Building a nanobody against a bacterial SCP2 domain

How do you grip a surface that is partly oily and partly polar? Our target, a bacterial SCP2 domain-containing protein, presents helices bearing flexible methionines and a phenylalanine, next to a strand and loop that offer charges and backbone hydrogen bonds. Every structure and binding outcome here is a computational prediction, and none comes from an assay.

The target sequence is: MDLATLTAGMKERIEAKPAFGNSVKFDFGDAGKIHIDGKNGNTVTNDDGAADCTLKIALGDFIDMVEGRLNGMNAFMSGKLKVDGDMSVAMKLQSIIG

The starting nanobody is: QVQLVESGGGMVQPGGSLRLSCAASGFTISGYIMSWVRRAPGKGPEWVSTISEKGDYTSYADSVKGRFTISRDNAKNTLYLQMNSLKPEDTALYYCTAIYAKSFSGFSAEDAYWGQGTQVTVSS

Predicted starting complex, target first:
């Protein structure tokens, strides 16, 4: 699974939902970014931009989360996931995309 | 001095209930995301539940969904965990954590305040 596939999956999960109202960025370091702009139609891109919450995680660990092998809060507790900005926005996103 | 003090643990039969409390002192919890984390014998920490600073978003580990309810009372500076339908696998030392909801420099669980834990034992 690569960044393009993950990005398409994220679009599928959030595109039809009501406007999220915040922005979230997943930062995979050199492997790229997924940016969700819930202020403008839940737009999902790979551009690097400002976000209300930035979630720093290795791409491989993010894939584990998407495939159900790693819980997001366990990733945070184990140091695999670092948070910059408004962490409650990450909780809001989780409540919407399951 | 910042402190989180858990209480309400004990021994209970399978199917029983317990309510854990976490009292904060030295800071106010109103701006903090609060979590419960447990550590079973011989295992690493396992996240249980998280509640947002206003209480409007909650999240639960799959293993406790439908049985545990996290809540907070910011006026009493206290976090709660209602545990129902307890199982032997819920046996663990339960910790309260608090992390400031907004960060400008990134942080991890190491930046959270932690309590010392309260023991929950579920056995027949």
């Amino acid at each position: 699974m690569d960044l393009a596939t993950l990005t398409a999956g994220m679009k599928e999960r959030i595109e039809a939902k009501p406007a999220f109202g915040n922005s979230v960025k997943f930062d995979f370091g050199d492997a790229g970014k997924i940016h969700i702009d819930g202020k403008n139609g839940n737009t999902v891109t790979n551009d690097d931009g400002a976000a209300d919450c930035t979630l720093k995680i290795a791409l491989g660990d993010f894939i584990d989360m998407v495939e159900g092998r790693l819980n997001g809060m366990n990733a945070f507790m184990s140091g695999k996931l670092k948070v910059d900005g408004d962490m409650s926005v990450a909780m809001k996103l989780q409540s919407i995309i399951g | 001095q910042v402190q989180l003090v858990e209480s309400g643990g004990g021994m209970v039969q399978p199917g029983g209930s317990l309510r854990l409390s976490c009292a904060a002192s030295g800071f106010t919890i109103s701006g903090y995301i609060m979590s419960w984390v447990r550590r079973a014998p011989g295992k690493g920490p396992e996240w249980v539940s998280t509640i947002s600073e206003k209480g409007d978003y909650t999240s639960y580990a799959d293993s406790v969904k439908g049985r545990f309810t996290i809540s907070r009372d910011n006026a009493k500076n206290t976090l709660y965990l209602q545990m129902n339908s307890l199982k032997p696998e819920d046996t663990a030392l339960y910790y309260c954590t608090a992390i400031y909801a907004k960060s400008f420099s990134g942080f991890s669980a190491e930046d959270a305040y932690w309590g010392q834990g309260t023991q929950v034992t579920v056995s027949s």

Numbering runs sequentially along each chain, without an antibody scheme. At the start, the nanobody's CDR3 loop follows the target backbone from V83 to M87, CDR1 and CDR2 gather around target M91, and the framework covers target M73 and M77. Substitutions are always in the binder, and each step is compared with the baseline, the best design so far.

Consider I99→S + S108→V, which is predicted to worsen binding. In the binder's CDR3, I99 rests against target F76, while S108 only grazes target F76 and K82. Serine probably gives up useful hydrophobic cover, but the variant has no reliable pose, and the two substitutions cannot be separated. We keep the starting design.

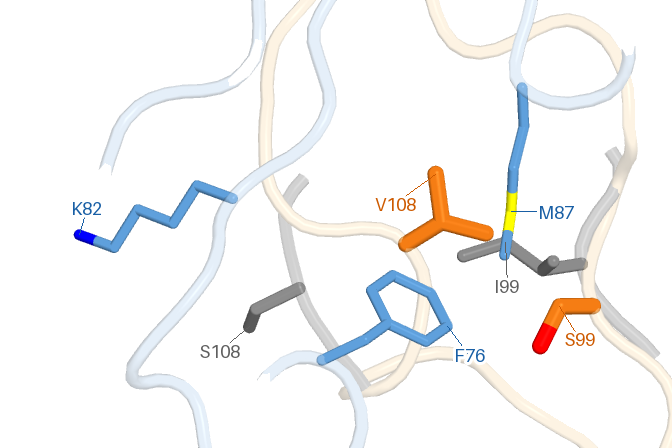
I99→S + S108→V near target F76, K82 and M87, with old side chains gray, new ones orange and target residues blue. Throughout, dashed lines are the polar contacts of just the one model drawn; some don't hold up in repeat predictions, and the text doesn't count them.

Against the target, the S105→V + G106→R variant is expected to perform worse than the baseline. Both original residues hydrogen bond through their backbones to target D84. Glycine permits backbone shapes that other residues resist, so arginine may distort this stretch of CDR3, although no trustworthy complex emerges to show it.

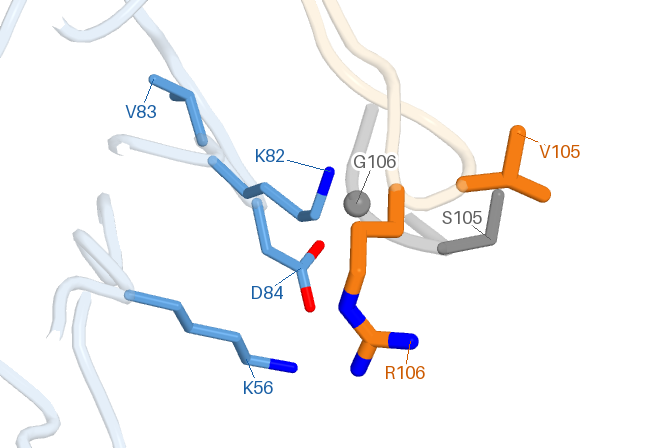
S105→V + G106→R beside target K82, V83 and D84.

With A101→Q + S108→I + A109→I, predicted affinity goes down. Binder A101 pairs its backbone with that of target M87, and A109 lies against target M77. All three replacements add bulk, which may be the wrong shape for this loop, but the variant's placement is too uncertain to say where the trouble lies.

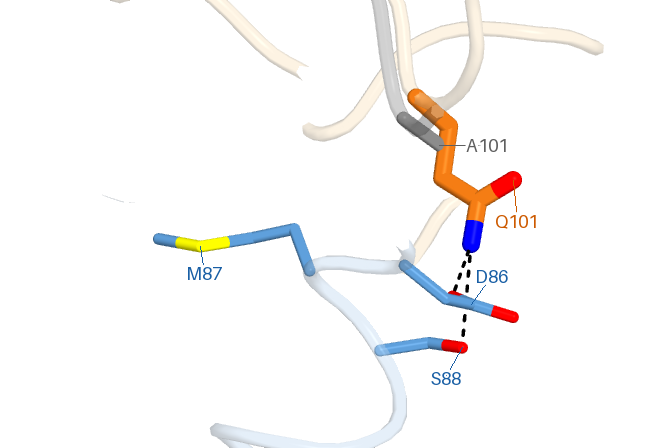
A101→Q with target D86, M87 and S88.

The bottom line on K102→R + S108→T is that predicted binding is essentially unaffected. Arginine keeps lysine's contact with target D86 and adds a salt bridge, threonine settles against target K82, and binder S103 gains a hydrogen bond to the backbone of target V83. These additions bring no clear benefit, perhaps because exposed polar groups must shed water to pair up. The baseline stays.

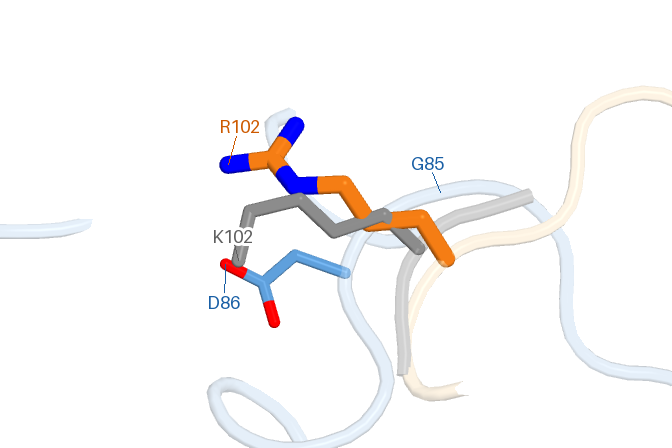
K102→R beside target G85 and D86.

For S52→R + S59→G, we compute weaker binding. In the binder's CDR2, S52 sits against target M91, whereas S59 has no lasting contact. No dependable pose results. A long, charged arginine may fit poorly beside the methionine, or glycine may loosen the binder's own structure.

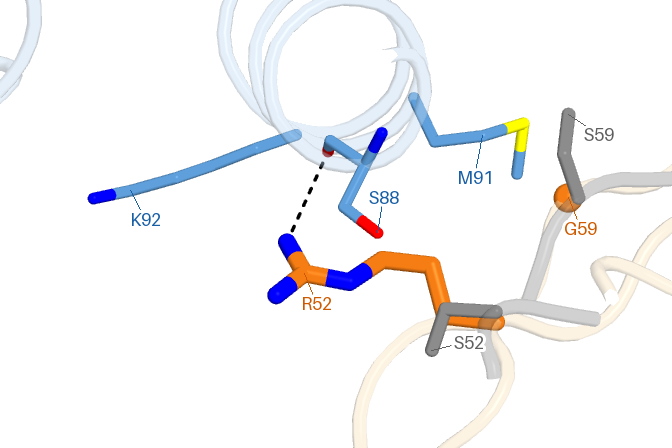
S52→R + S59→G near target S88, M91 and K92.

Now consider A101→Y + F104→R, which is predicted to improve binding. Tyrosine preserves the backbone hydrogen bond to target M87 and adds packing against target D86. Position 104 only brushes target D84, before and after. Elsewhere, binder W47 gains contact with target M77, and binder F107 with target V83. The contacts point toward tyrosine, though this step does not isolate it. Both substitutions enter the baseline.

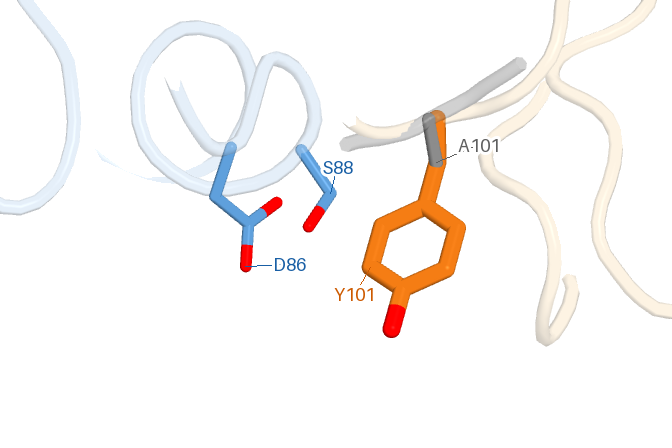
A101→Y with target D86 and S88.

The I33→T + S52→D variant is modelled as performing far worse than this new baseline. Binder I33, in CDR1, lies against target M87, and S52 against target M91. With no credible pose afterward, we can only infer that added polarity and charge suit these methionines badly.

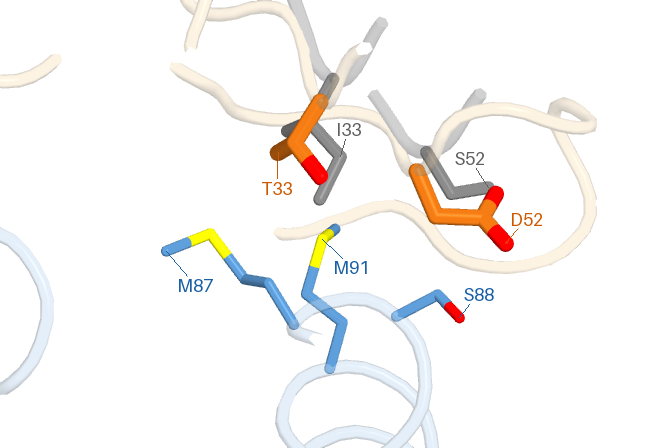
I33→T + S52→D near target M87, S88 and M91.

With Y57→E + F107→W, predicted affinity falls sharply. Binder Y57 spreads from CDR2 across target M91, K92 and S95, while binder F107 nestles among target F76, V83 and M87. Glutamate removes a broad aromatic face, and tryptophan may overfill its space. Either could explain why the variant cannot be placed reliably.

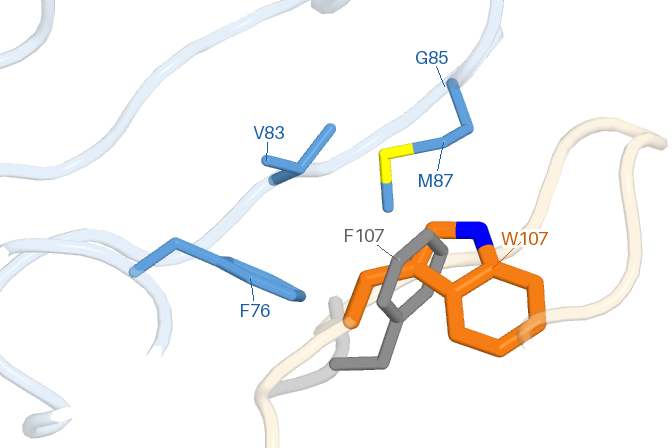
F107→W among target F76, V83, G85 and M87.

The verdict on Y101→W + S103→T + G106→I is much poorer predicted binding. The original residues make backbone hydrogen bonds to target M87, G85 and D84, respectively. Threonine and isoleucine branch close to the backbone and could disturb that alignment, but the new geometry is unresolved, and tryptophan may contribute too.

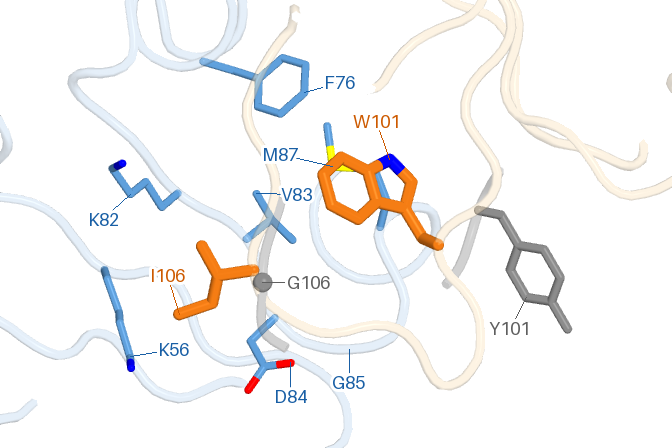
Y101→W + G106→I near target V83, D84, G85 and M87.

Computed binding for Y57→T + R104→Q is weaker. Threonine still touches target M91 but loses tyrosine's reach to target K92 and S95. Glutamine, like the arginine before it, merely skims target D84. The shrunken footprint at position 57 is the likelier cause, suggesting that this helix favors a broad side chain across it.

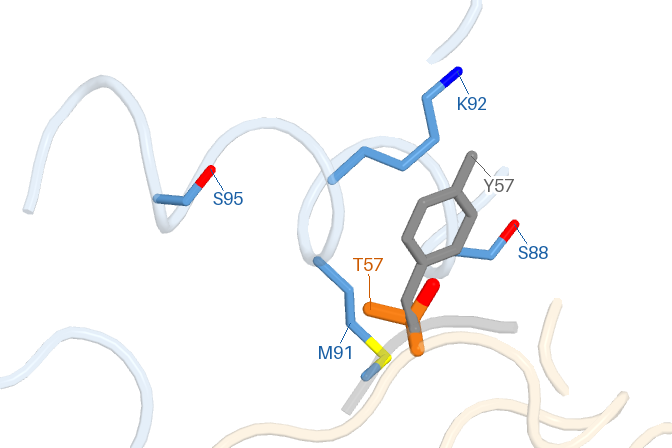
Y57→T beside target M91, K92 and S95.

Take I51→L + Y101→V + F107→S, which is expected to worsen binding. Binder I51 hardly meets target M91, but Y101 leans on target D86, and binder F107 fills the space among target F76, V83 and M87. Losing both rings plausibly removes useful packing, although the model offers no firm arrangement to check.

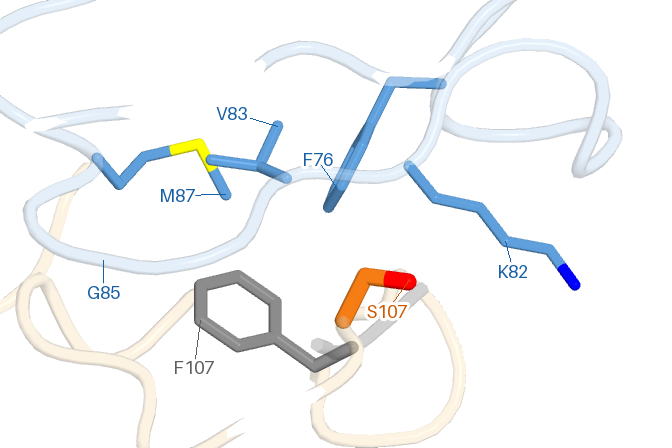
F107→S among target F76, V83 and M87.

The G106→Y + S108→K variant is predicted to perform far worse than the baseline. Binder G106 bonds to target D84, and S108 lightly touches target F76. The variant has no convincing pose. Arginine, isoleucine and tyrosine at position 106 all accompany losses, which suggests the loop needs glycine's small size or flexibility, though it never changes alone.

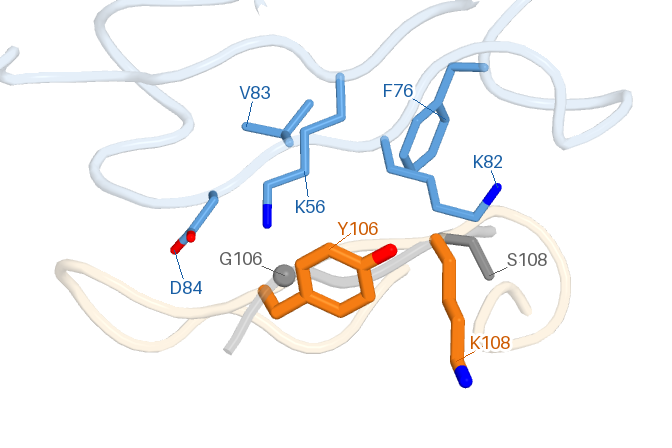
G106→Y + S108→K near target F76, K82 and D84.

With I33→V + S103→N, modelled affinity drops. Valine shortens a side chain that reaches target M87, and asparagine enlarges a residue whose backbone pairs with target G85. These look like modest changes, yet the bound arrangement becomes uncertain, and the contacts cannot tell us which is responsible.

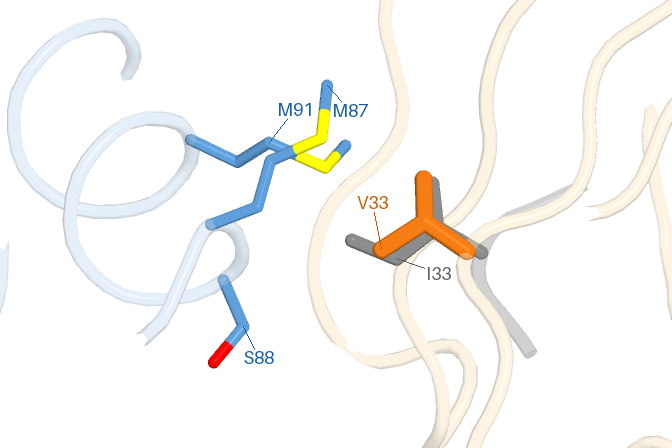
I33→V near target M87, S88 and M91.

The bottom line on E53→Q + S105→K + A112→L is greatly improved predicted binding. In CDR2, glutamine turns a glancing contact with target S88 into a hydrogen bond. It also removes a negative charge that lies near target D86 in the starting design. In CDR3, leucine reaches target F76, where alanine has no stable contact, while position 105 still only brushes target D84. Binder I33 gains contact with target S88, although binder W47 and A109 lose their packing on target M77 and F76, respectively. The hydrogen bond and the new hydrophobic contact are both plausible contributors, and all three substitutions carry forward.

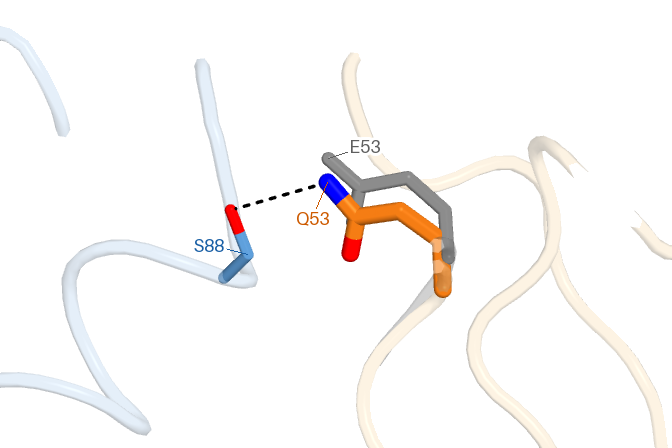
E53→Q beside target S88.

For F107→L + S108→T, we compute much tighter binding. Leucine gives up packing against target V83 but keeps the backbone hydrogen bond to it, along with contacts to target F76 and M87. Threonine rests on target K82, whereas serine only grazes target F76. That same threonine brings no clear gain when paired with K102→R, so leucine's fit may matter more, or threonine's value may depend on its neighbors. Both join the baseline.

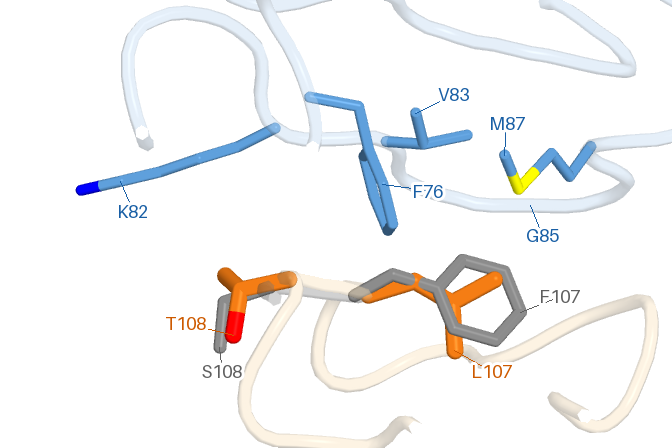
F107→L + S108→T among target F76, K82, V83 and M87.

Consider Y101→A + K102→R, which is predicted to weaken binding. Alanine retains the backbone bond to target M87 but loses the packing on target D86, and binder L107 loses contact with target M87. Arginine again forms a salt bridge with target D86, and again no net gain follows. Since arginine is tolerated in the earlier pair, the missing tyrosine ring is the more likely cause.

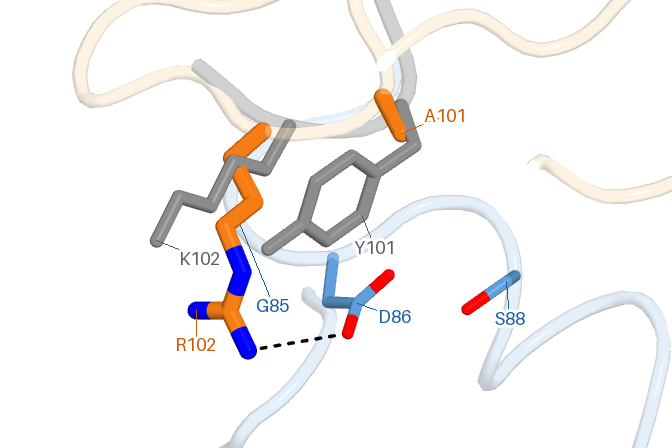
Y101→A + K102→R beside target G85, D86 and S88.

Against the target, the L107→W + T108→V variant is expected to perform far worse than the baseline. Leucine fits against target F76 and M87, and threonine against target K82, but their replacements yield no reliable complex. Valine is about the size of threonine, though it lacks the hydroxyl. Both variants with tryptophan at position 107 fare very badly, which points toward a size limit there.

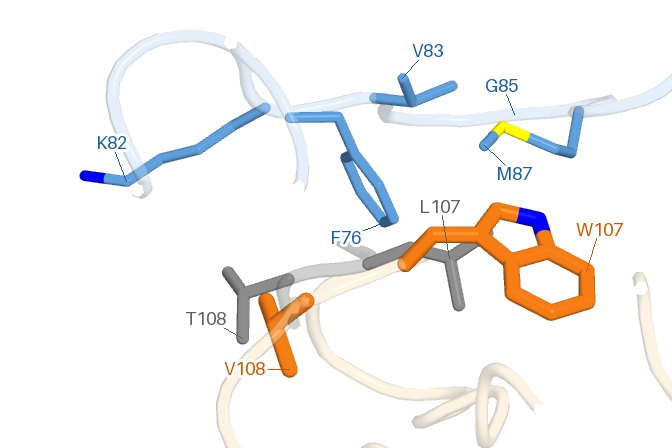
L107→W + T108→V near target F76, K82, V83 and M87.

With S35→W + I51→Y + L107→M, predicted affinity drops steeply. In CDR1, tryptophan reaches target M73, M87 and M91, where serine scarcely touches M73. Methionine keeps leucine's contacts and adds packing on target V83. Meanwhile, position 51 loses its faint contact with target M91, and binder S52 no longer rests on that residue. The added contacts would not lead us to expect so large a loss. Perhaps the bulky rings strain the nanobody or displace CDR2. We keep the baseline.

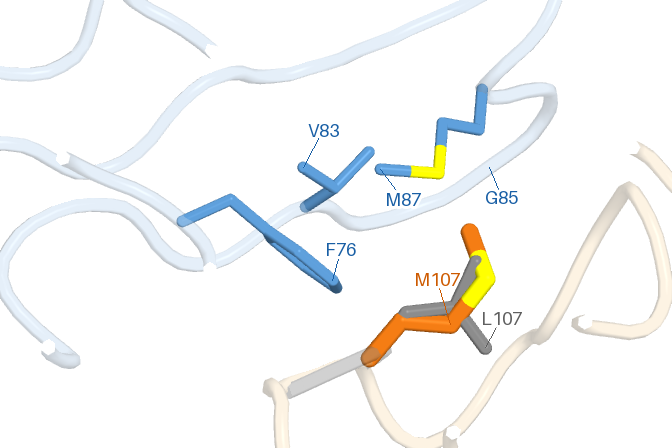
L107→M among target F76, V83, G85 and M87.

The best design overall therefore carries E53→Q + A101→Y + F104→R + S105→K + F107→L + S108→T + A112→L. It is predicted to bind far better than the start, and its interface is modelled with confidence.

Its sequence is: QVQLVESGGGMVQPGGSLRLSCAASGFTISGYIMSWVRRAPGKGPEWVSTISQKGDYTSYADSVKGRFTISRDNAKNTLYLQMNSLKPEDTALYYCTAIYYKSRKGLTAEDLYWGQGTQVTVSS

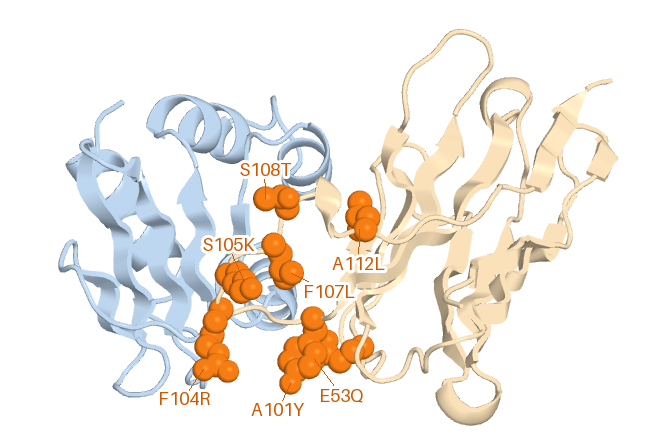
The whole final complex, with the target pale blue, the binder pale orange and the side chains that differ from the start as orange spheres.

So what does this target want from a binder? The predictions favor a CDR3 whose backbone bonds to target M87, G85, D84 and V83 through binder positions 101, 103, 106 and 107. That loop does best with tyrosine at 101, serine at 103, glycine at 106 and a medium-sized hydrophobic leucine at 107, alongside a threonine at 108 that meets target K82.

Around that loop, the predictions favor hydrophobic cover for the helices. Binder I99 and A109 lie over target F76, framework V37, W47 and W114 cover target M73 and M77, and binder I33 and the broad ring of Y57 meet target M91. Nearby, they favor a small residue at binder position 52 and a neutral hydrogen-bonding partner for target S88 at position 53.

They argue against replacing the glycine at 106, putting tryptophan at 107 or a charge at 52, shrinking the side chains at 33, 57 or 99, and adding large rings at 35 and 51 together. Because the substitutions come in groups, each of these preferences remains an inference, and an extra contact or salt bridge is no guarantee of better predicted binding.